# Side-chain replacements in a minibinder against a Bacillales RNA polymerase sigma factor

The binder covers a largely helical surface of an RNA polymerase sigma factor from Bacillales, where aliphatic and aromatic side chains lie beside a loop bearing a glutamate. The 64-residue minibinder lays its third helix along this surface, with further contacts from its other helices and its C-terminal tail. All structures, and every gain or loss described, are computed rather than measured.

Target sequence: MKVVGNIDIEHLYTLYHKDIYQFSLYFTNSTQDAEDITHDTFMKALKSMNTLHDHSRAKYWLLSIARHTAIDHIRKKKFSRLLPEFFETLKSKEASLDEQVILKEKWEEIQQVLLKVKPHYRSLVILRGINEFNIKETASILGCTELKVRVDFHRAIKQLKKHLSKEEGAVLNYEQERRFNSGD

Starting binder: MFKKIQKEEFKIMKIKNIKERREAFYKLMEKILGKKLTPEDREKVDEMYKFTRLQYIIVEGKIE

This is the structural model for those sequences.
């Protein structure tokens, strides 16, 4: 338990642990790994509190640590195929079974493809595509230029799309079915 | 049935303002579920929103 400067780690945890957990979960597709990475991220953050100069950027700083922590974790462990629990809890009783199954298939498809792209591209998809960070914010988190973020995000989406085409899954079939049904 | 929901979701994803886009998505989910979303419900619907947004980006090939 260590307090550094005017911000303590417990305050940062309260504010941002869900963001770190969600990033880690999308990155690894494993609840256990996401919990471990979240813990390790805040332990590393505590050790590095003196490097956080602009408190308004704490979220980006923590996500940078989380990304490096997640990459290190992958190298030590084979990932799991667990899904997030959100399908079970979307609703108690109002959503039909068919809707729940189809949404689960779409989510599983994207998660499987995310695991097949390189960590750098995976990070870009999560930060830009899922979390909607802008180019400047994403560049800050990744420690690279805005130009690199723009170029590599385009490449990451192309790789994701390529893998989805090979799977012939719900994501691309969703678009194909929409076109055919609308055209009838 | 699912195809109709997807079509409305993609129309919402064309909204440029992030806050408006998210609120439109919440309203669509309330219509589908037949009830107002509690704060806890909104958190879970956020995950559905994120998935749908990524799906839209993949299909369109670009954002910005």
């Amino acid at each position: 338990m260590k307090v550094v400067g005017n911000i303590d780690i417990e305050h940062l945890y309260t504010l941002y642990h869900k963001d770190i957990y969600q990033f880690s979960l999308y990155f690894t597709n494993s609840t256990q790994d996401a919990e471990d990475i979240t813990h390790d991220t805040f332990m590393k953050a505590l050790k590095s509190m003196n490097t956080l100069h602009d408190h308004s950027r704490a979220k980006y700083w923590l996500l940078s640590i989380a990304r490096h922590t997640a990459i290190d974790h992958i190298r030590k462990k084979k990932f799991s195929r667990l899904l997030p629990e959100f399908f079970e809890t979307l609703k108690s009783k109002e959503a039909s079974l068919d809707e729940q199954v189809i949404l689960k298939e779409k989510w599983e498809e994207i998660q499987q493809v995310l695991l097949k792209v390189k960590p750098h591209y995976r990070s870009l998809v999560i930060l830009r595509g899922i979390n909607e960070f802008n180019i400047k914010e994403t560049a800050s988190i990744l420690g690279c230029t805005e130009l690199k973020v723009r170029v590599d995000f385009h490449r990451a989406i192309k790789q994701l799309k390529k893998h989805l085409s090979k799977e012939e899954g719900a994501v691309l079939n969703y678009e194909q079915e929409r076109r055919f049904n609308s055209g009838d | 049935m699912f195809k109709k929901i997807q079509k409305e979701e993609f129309k919402i994803m064309k909204i440029k303002n992030i806050k408006e886009r998210r609120e439109a998505f919440y309203k669509l989910m309330e219509k589908i579920l037949g009830k107002k979303l509690t704060p806890e419900d909104r958190e879970k619907v956020d995950e559905m929103y994120k998935f749908t947004r990524l799906q839209y980006i993949i299909v369109e090939g670009k954002i910005e």

Each mutant is compared with its parent, the best design up to that point.

## 1. R53K+L54V

When R53K+L54V is introduced into helix 3, the predicted complex is weaker. Binder Lys53 keeps the salt bridge to target Glu132 but lacks arginine's packing against it. The shorter Val54 still touches target Ile110 and Ile130 but no longer reaches Val125, and the binder shifts. Either loss could matter, and the starting design remains the parent.

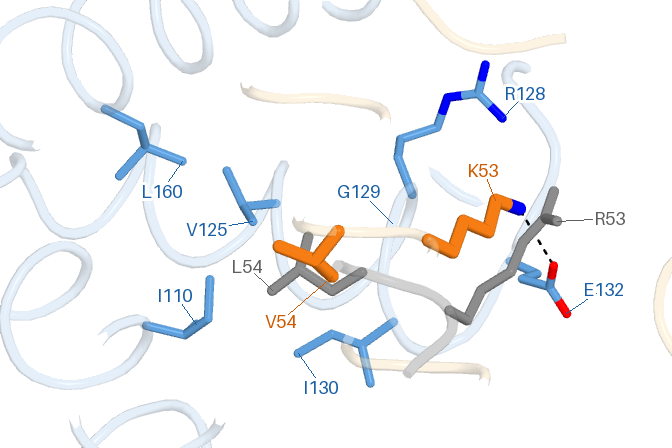
R53K+L54V, with old side chains in gray, new ones in orange, and target residues including Ile110, Val125 and Glu132 in blue. Here and below, any dashes link polar atoms that lie close in one sampled model; only those that persist from model to model count as bonds in the text.

## 2. I58W+I63Y

With I58W+I63Y in place, the target is predicted to be engaged far worse than by the parent. Binder Ile58, in helix 3, normally sits against target Leu160, Lys161 and Leu164, while Ile63 in the tail meets target Phe153. The mutant cannot be placed reliably. Crowding by a larger ring is plausible, but the replacements are not separated here, and neither is kept.

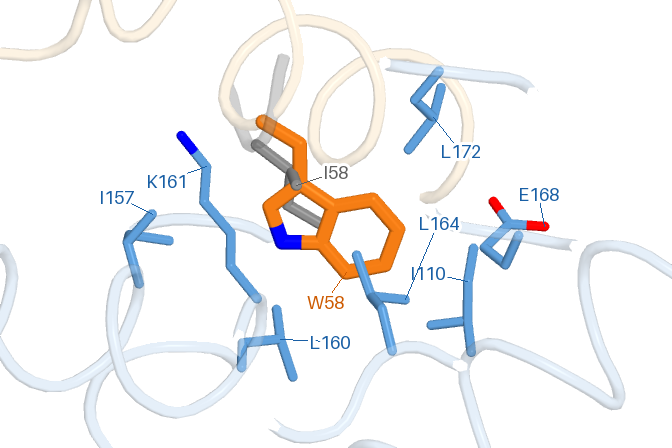
I58W beside target Leu160, Lys161 and Leu164.

## 3. F10W+I63Y

F10W+I63Y strengthens predicted binding and becomes the parent. Binder Tyr63 preserves the contact with target Phe153 and adds a hydrogen bond to His154, which an isoleucine side chain cannot make. In helix 1, Phe10 only grazes target Tyr174, Glu175 and Arg178, and Trp10 has no lasting contact in the shifted complex. The contacts point toward the tyrosine, although this pair alone cannot assign the gain.

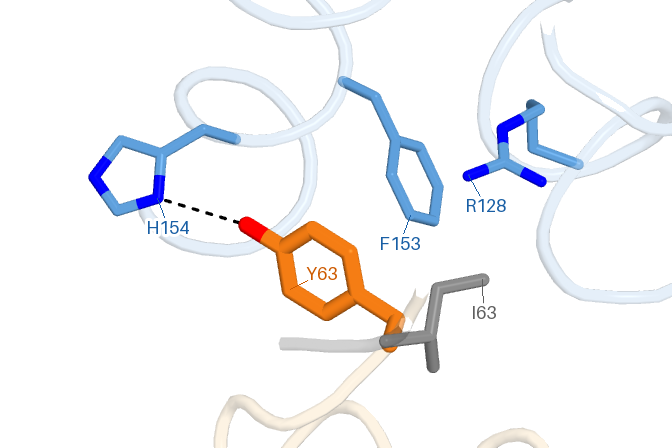
I63Y with target Arg128, Phe153 and His154.

## 4. R21Y+K50N

With R21Y+K50N in place, the modelled binder appears to fall far short of the parent, which is retained. The replacements remove the helix 2 arginine that pairs with target Glu132 and shorten the helix 3 side chain lying against target Ile130. No dependable arrangement emerges, so lost charge and lost packing both remain possible causes.

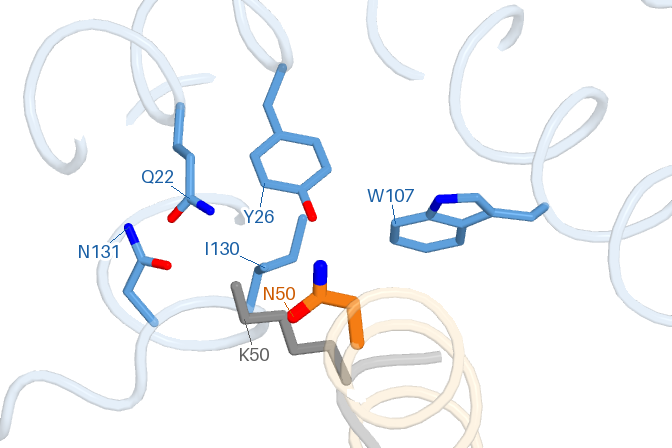
K50N, overlaid on the parent's pose, near target Trp107, Ile130 and Asn131.

## 5. L54F+Y63W

L54F+Y63W greatly lowers predicted affinity and is discarded. The parent's Leu54 fits among target Ile110, Val125, Gly129 and Ile130, and its Tyr63 meets target Phe153 and His154. Both replacements add bulk at occupied sites, which may explain why the mutant has no well-defined placement.

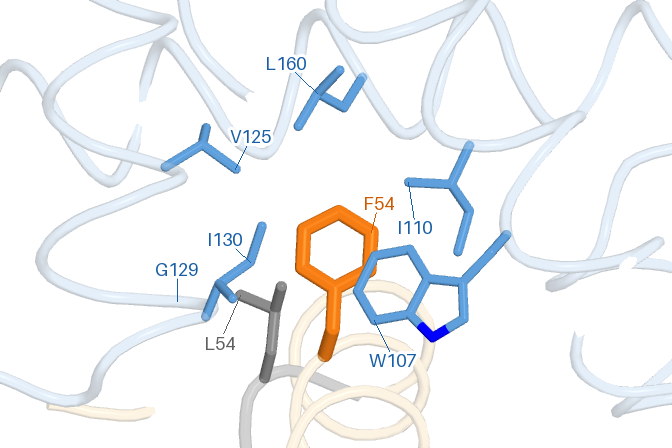
L54F among target Ile110, Val125, Gly129 and Ile130.

## 6. Y63E

When Y63E is introduced, the computed complex is much weaker, and its geometry is uncertain. Glutamate puts a negative charge where the binder's ring rests against target Phe153 and hydrogen-bonds to His154. An ability to hydrogen-bond apparently cannot make up for the missing nonpolar surface. Tyr63 stays.

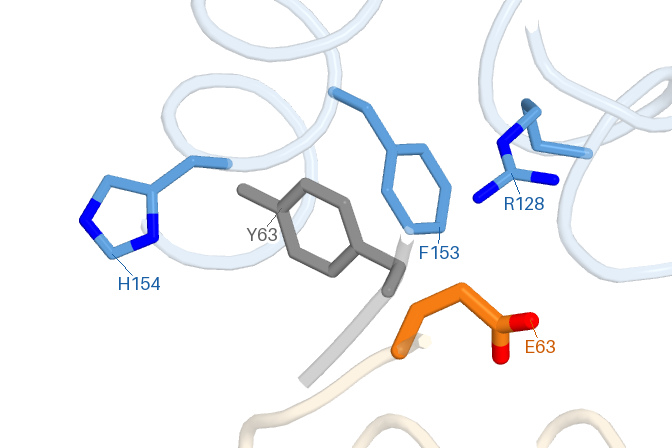
Y63E near target Arg128, Phe153 and His154.

## 7. K50L+E64D

With K50L+E64D in place, predicted engagement is far poorer than the parent's, and the pair is dropped. Binder Leu50 keeps target Ile130 and adds Trp107, while the terminal Asp64 preserves a backbone hydrogen bond to target Arg128. These local contacts do not explain the decline. The binder shifts, however, separating its Glu47 from target Tyr26 and its Phe51 from target Leu103, so losses elsewhere may outweigh the added packing.

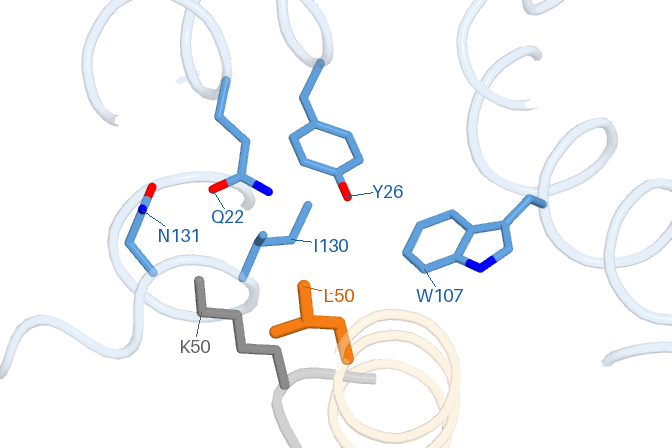
K50L with target Tyr26, Trp107 and Ile130.

## 8. F51M+L54F

The effect of F51M+L54F is to weaken predicted binding, so the parent stands. Binder Met51 retains target Lys106, Trp107 and Ile110 but gives up Leu103. Phe54 loses target Gly129 and reaches Val113 and Leu160 as the binder moves. A phenylalanine can thus be accommodated at position 54, but the repositioning, or the loss of the ring at 51, may cost more than the new contacts return.

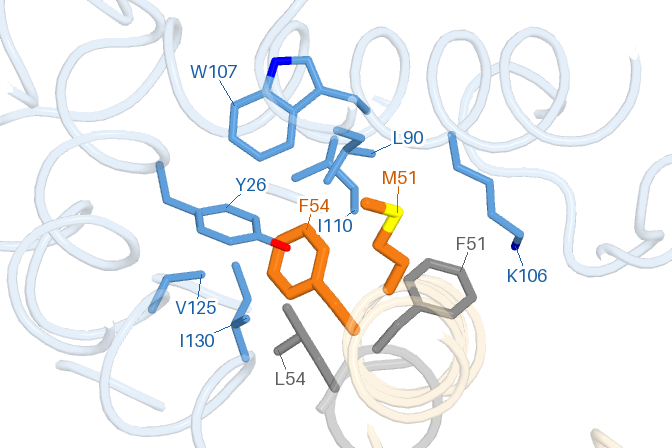
F51M+L54F with target Lys106, Trp107, Ile110, Val125 and Ile130.

## 9. L33S+Y63K

With L33S+Y63K in place, the binder is expected to underperform the parent, and the pair is not adopted. Position 33, in helix 2, has no persistent target contact as either leucine or serine. Binder Lys63 loses both the packing against target Phe153 and the hydrogen bond to His154, the most visible cost in the shifted complex.

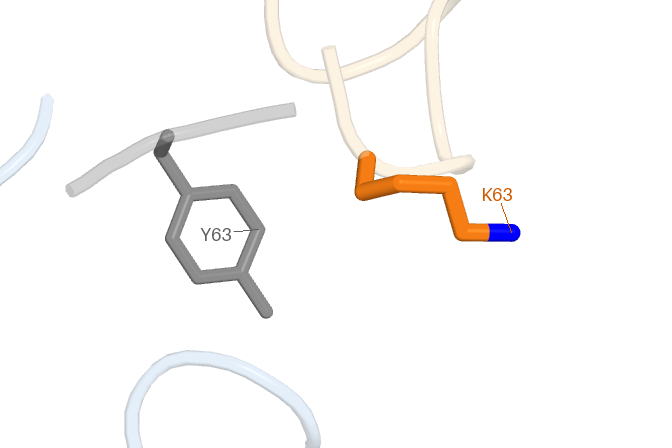
Y63K, with the parent overlaid on the new pose and no target residue near enough to draw.

## 10. Y63I

Y63I reduces predicted affinity, and tyrosine is retained. The restored binder Ile63 still touches target Phe153, but the hydrogen bond to His154 disappears and the binder shifts. Because Trp10 is still present, this reversal isolates a benefit from the tyrosine introduced in mutant 3, probably its combination of a ring and a polar group.

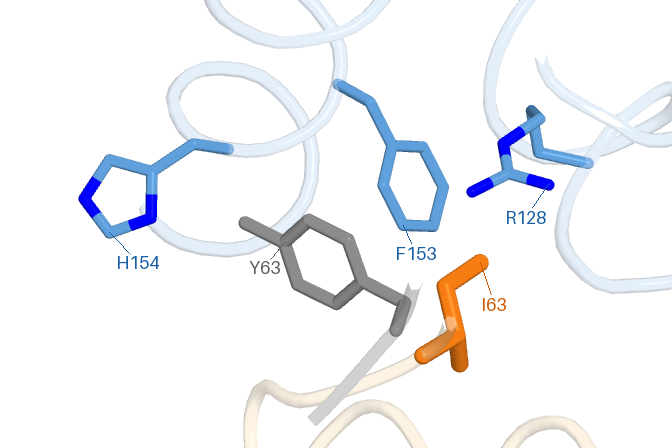
Y63I beside target Arg128, Phe153 and His154.

## 11. K16N+R53L

When K16N+R53L is introduced, the modelled complex is less tight, and the parent is kept. Binder position 16, in a loop, has no stable target contact before or after. Leu53 lies against target Glu132 but cannot form arginine's salt bridge. Losing that charge pair is the likelier cause, even though binder Ile57 gains contact with target Gly129.

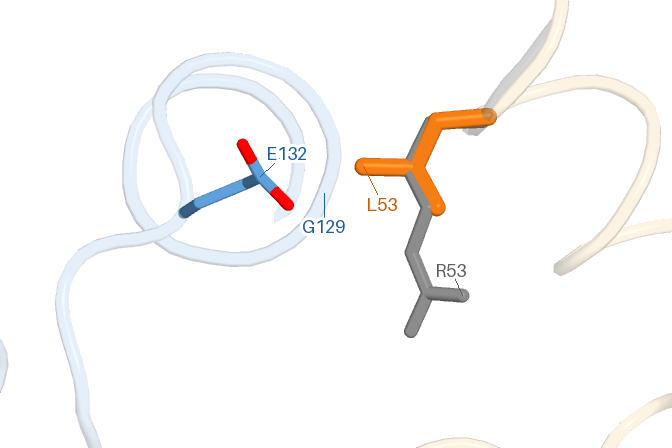
R53L near target Gly129 and Glu132, with the parent overlaid on the new pose.

## 12. L54Y

With L54Y in place, the target is predicted to be held far less well, and no reliable complex results. Binder Leu54 occupies a nonpolar site formed by target Ile110, Val125, Gly129 and Ile130. Tyrosine probably brings too much rigid bulk, along with a hydroxyl that is costly to bury. Leucine stays.

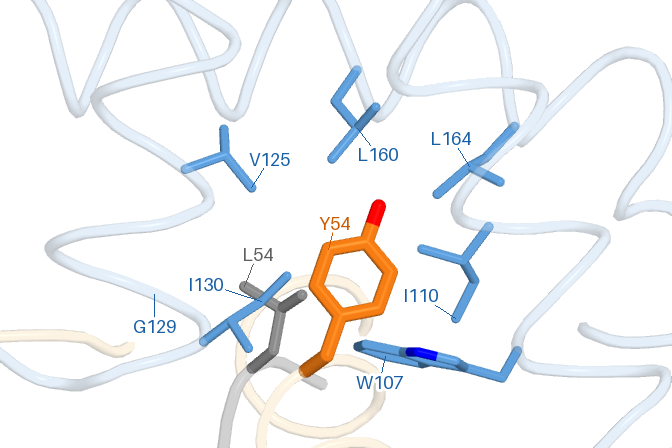
L54Y among target Ile110, Val125, Ile130 and Leu160.

## 13. I18Y+R21N

I18Y+R21N, in helix 2, weakens computed binding and is not carried forward. Binder Tyr18 touches target Glu132 as isoleucine does, but Asn21 loses the salt bridge to it. As the binder moves, its Tyr49 also leaves Glu132 and its Glu47 leaves target Tyr26. New contacts, including a salt bridge from binder Glu9 to target Lys106, apparently fail to compensate.

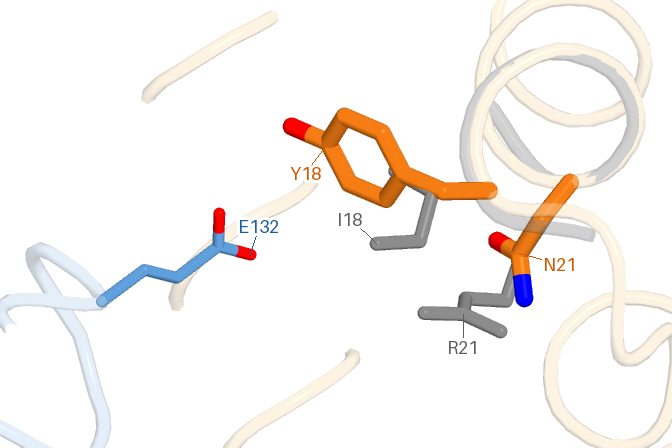
I18Y+R21N beside target Glu132, with the parent overlaid on the new pose.

## 14. L33S

With L33S in place, the binder is predicted to outbind the parent and takes its place. Neither side chain makes sustained contact with the target, so direct interactions do not explain the gain. Binder Trp10 now rests against target Tyr174, suggesting an indirect adjustment. The result also points to Y63K as the liability in mutant 9.

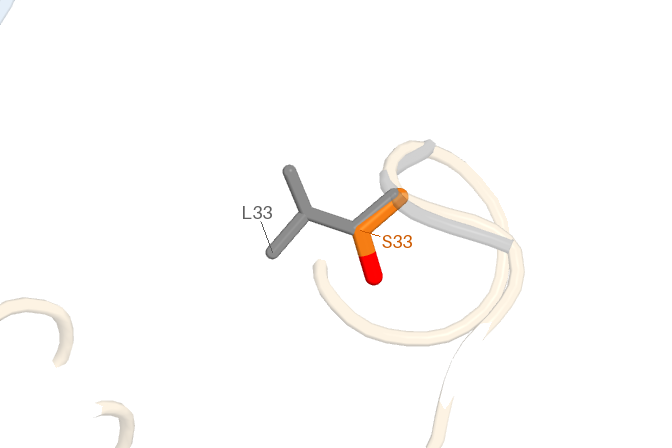
L33S, with the earlier binder overlaid on the new pose and no target residue near enough to draw.

## 15. M29Q+F51Y

M29Q+F51Y improves predicted affinity and is kept. Binder position 29, in helix 2, has no lasting target contact in either form. Tyr51 preserves the ring's packing against target Lys106, Trp107 and Ile110, and also reaches Leu103 and Val171. The longer aromatic side chain may cover this patch more fully, although a contribution from Gln29 cannot be excluded.

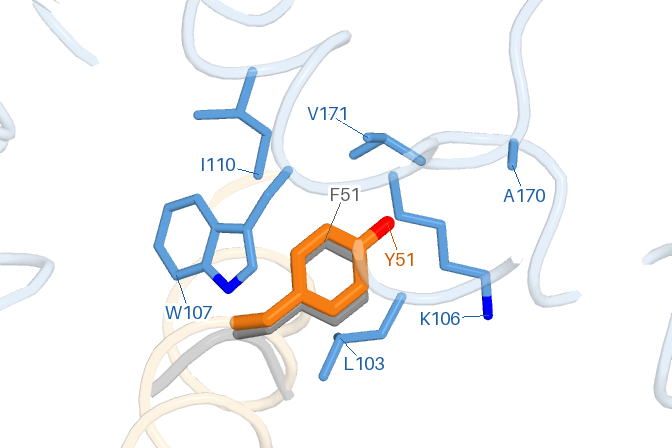
F51Y with target Leu103, Lys106, Trp107, Ile110 and Val171.

## What the predictions favor

The best design is mutant 15, which carries F10W+M29Q+L33S+F51Y+I63Y. It is predicted to bind far better than the starting design, and its interface is modelled with confidence.

Final binder: MFKKIQKEEWKIMKIKNIKERREAFYKLQEKISGKKLTPEDREKVDEMYKYTRLQYIIVEGKYE

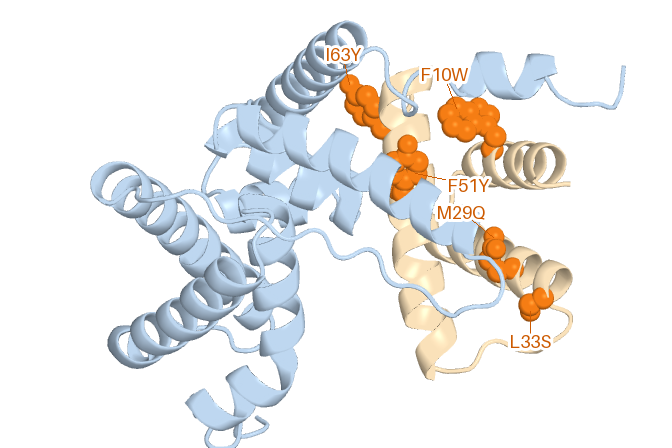
The final complex, with the target in pale blue, the binder in pale orange and side chains that differ from the start as orange spheres.

The predictions favor a largely nonpolar face on binder helix 3. Position 51 suits an aromatic ring against target Trp107 and Ile110, and position 54 suits leucine against target Val125 and Ile130. Tyrosine at 54 is strongly disfavored. Valine or phenylalanine there, tryptophan in place of Ile58, and replacements of Lys50 also fare worse, though each is tested only in a pair.

Around target Glu132, the favored designs keep binder Arg21, Arg22 and Arg53 as salt-bridge partners and Tyr49 as a hydrogen-bond donor. Every mutant that replaces Arg21 or Arg53 does worse, again alongside a second change.

In the tail, the predictions prefer Tyr63, which both packs against target Phe153 and hydrogen-bonds to His154. Isoleucine supplies only the packing, and charged residues there are best avoided. Away from the interface, serine is favored over leucine at binder position 33, for reasons the contacts leave unresolved.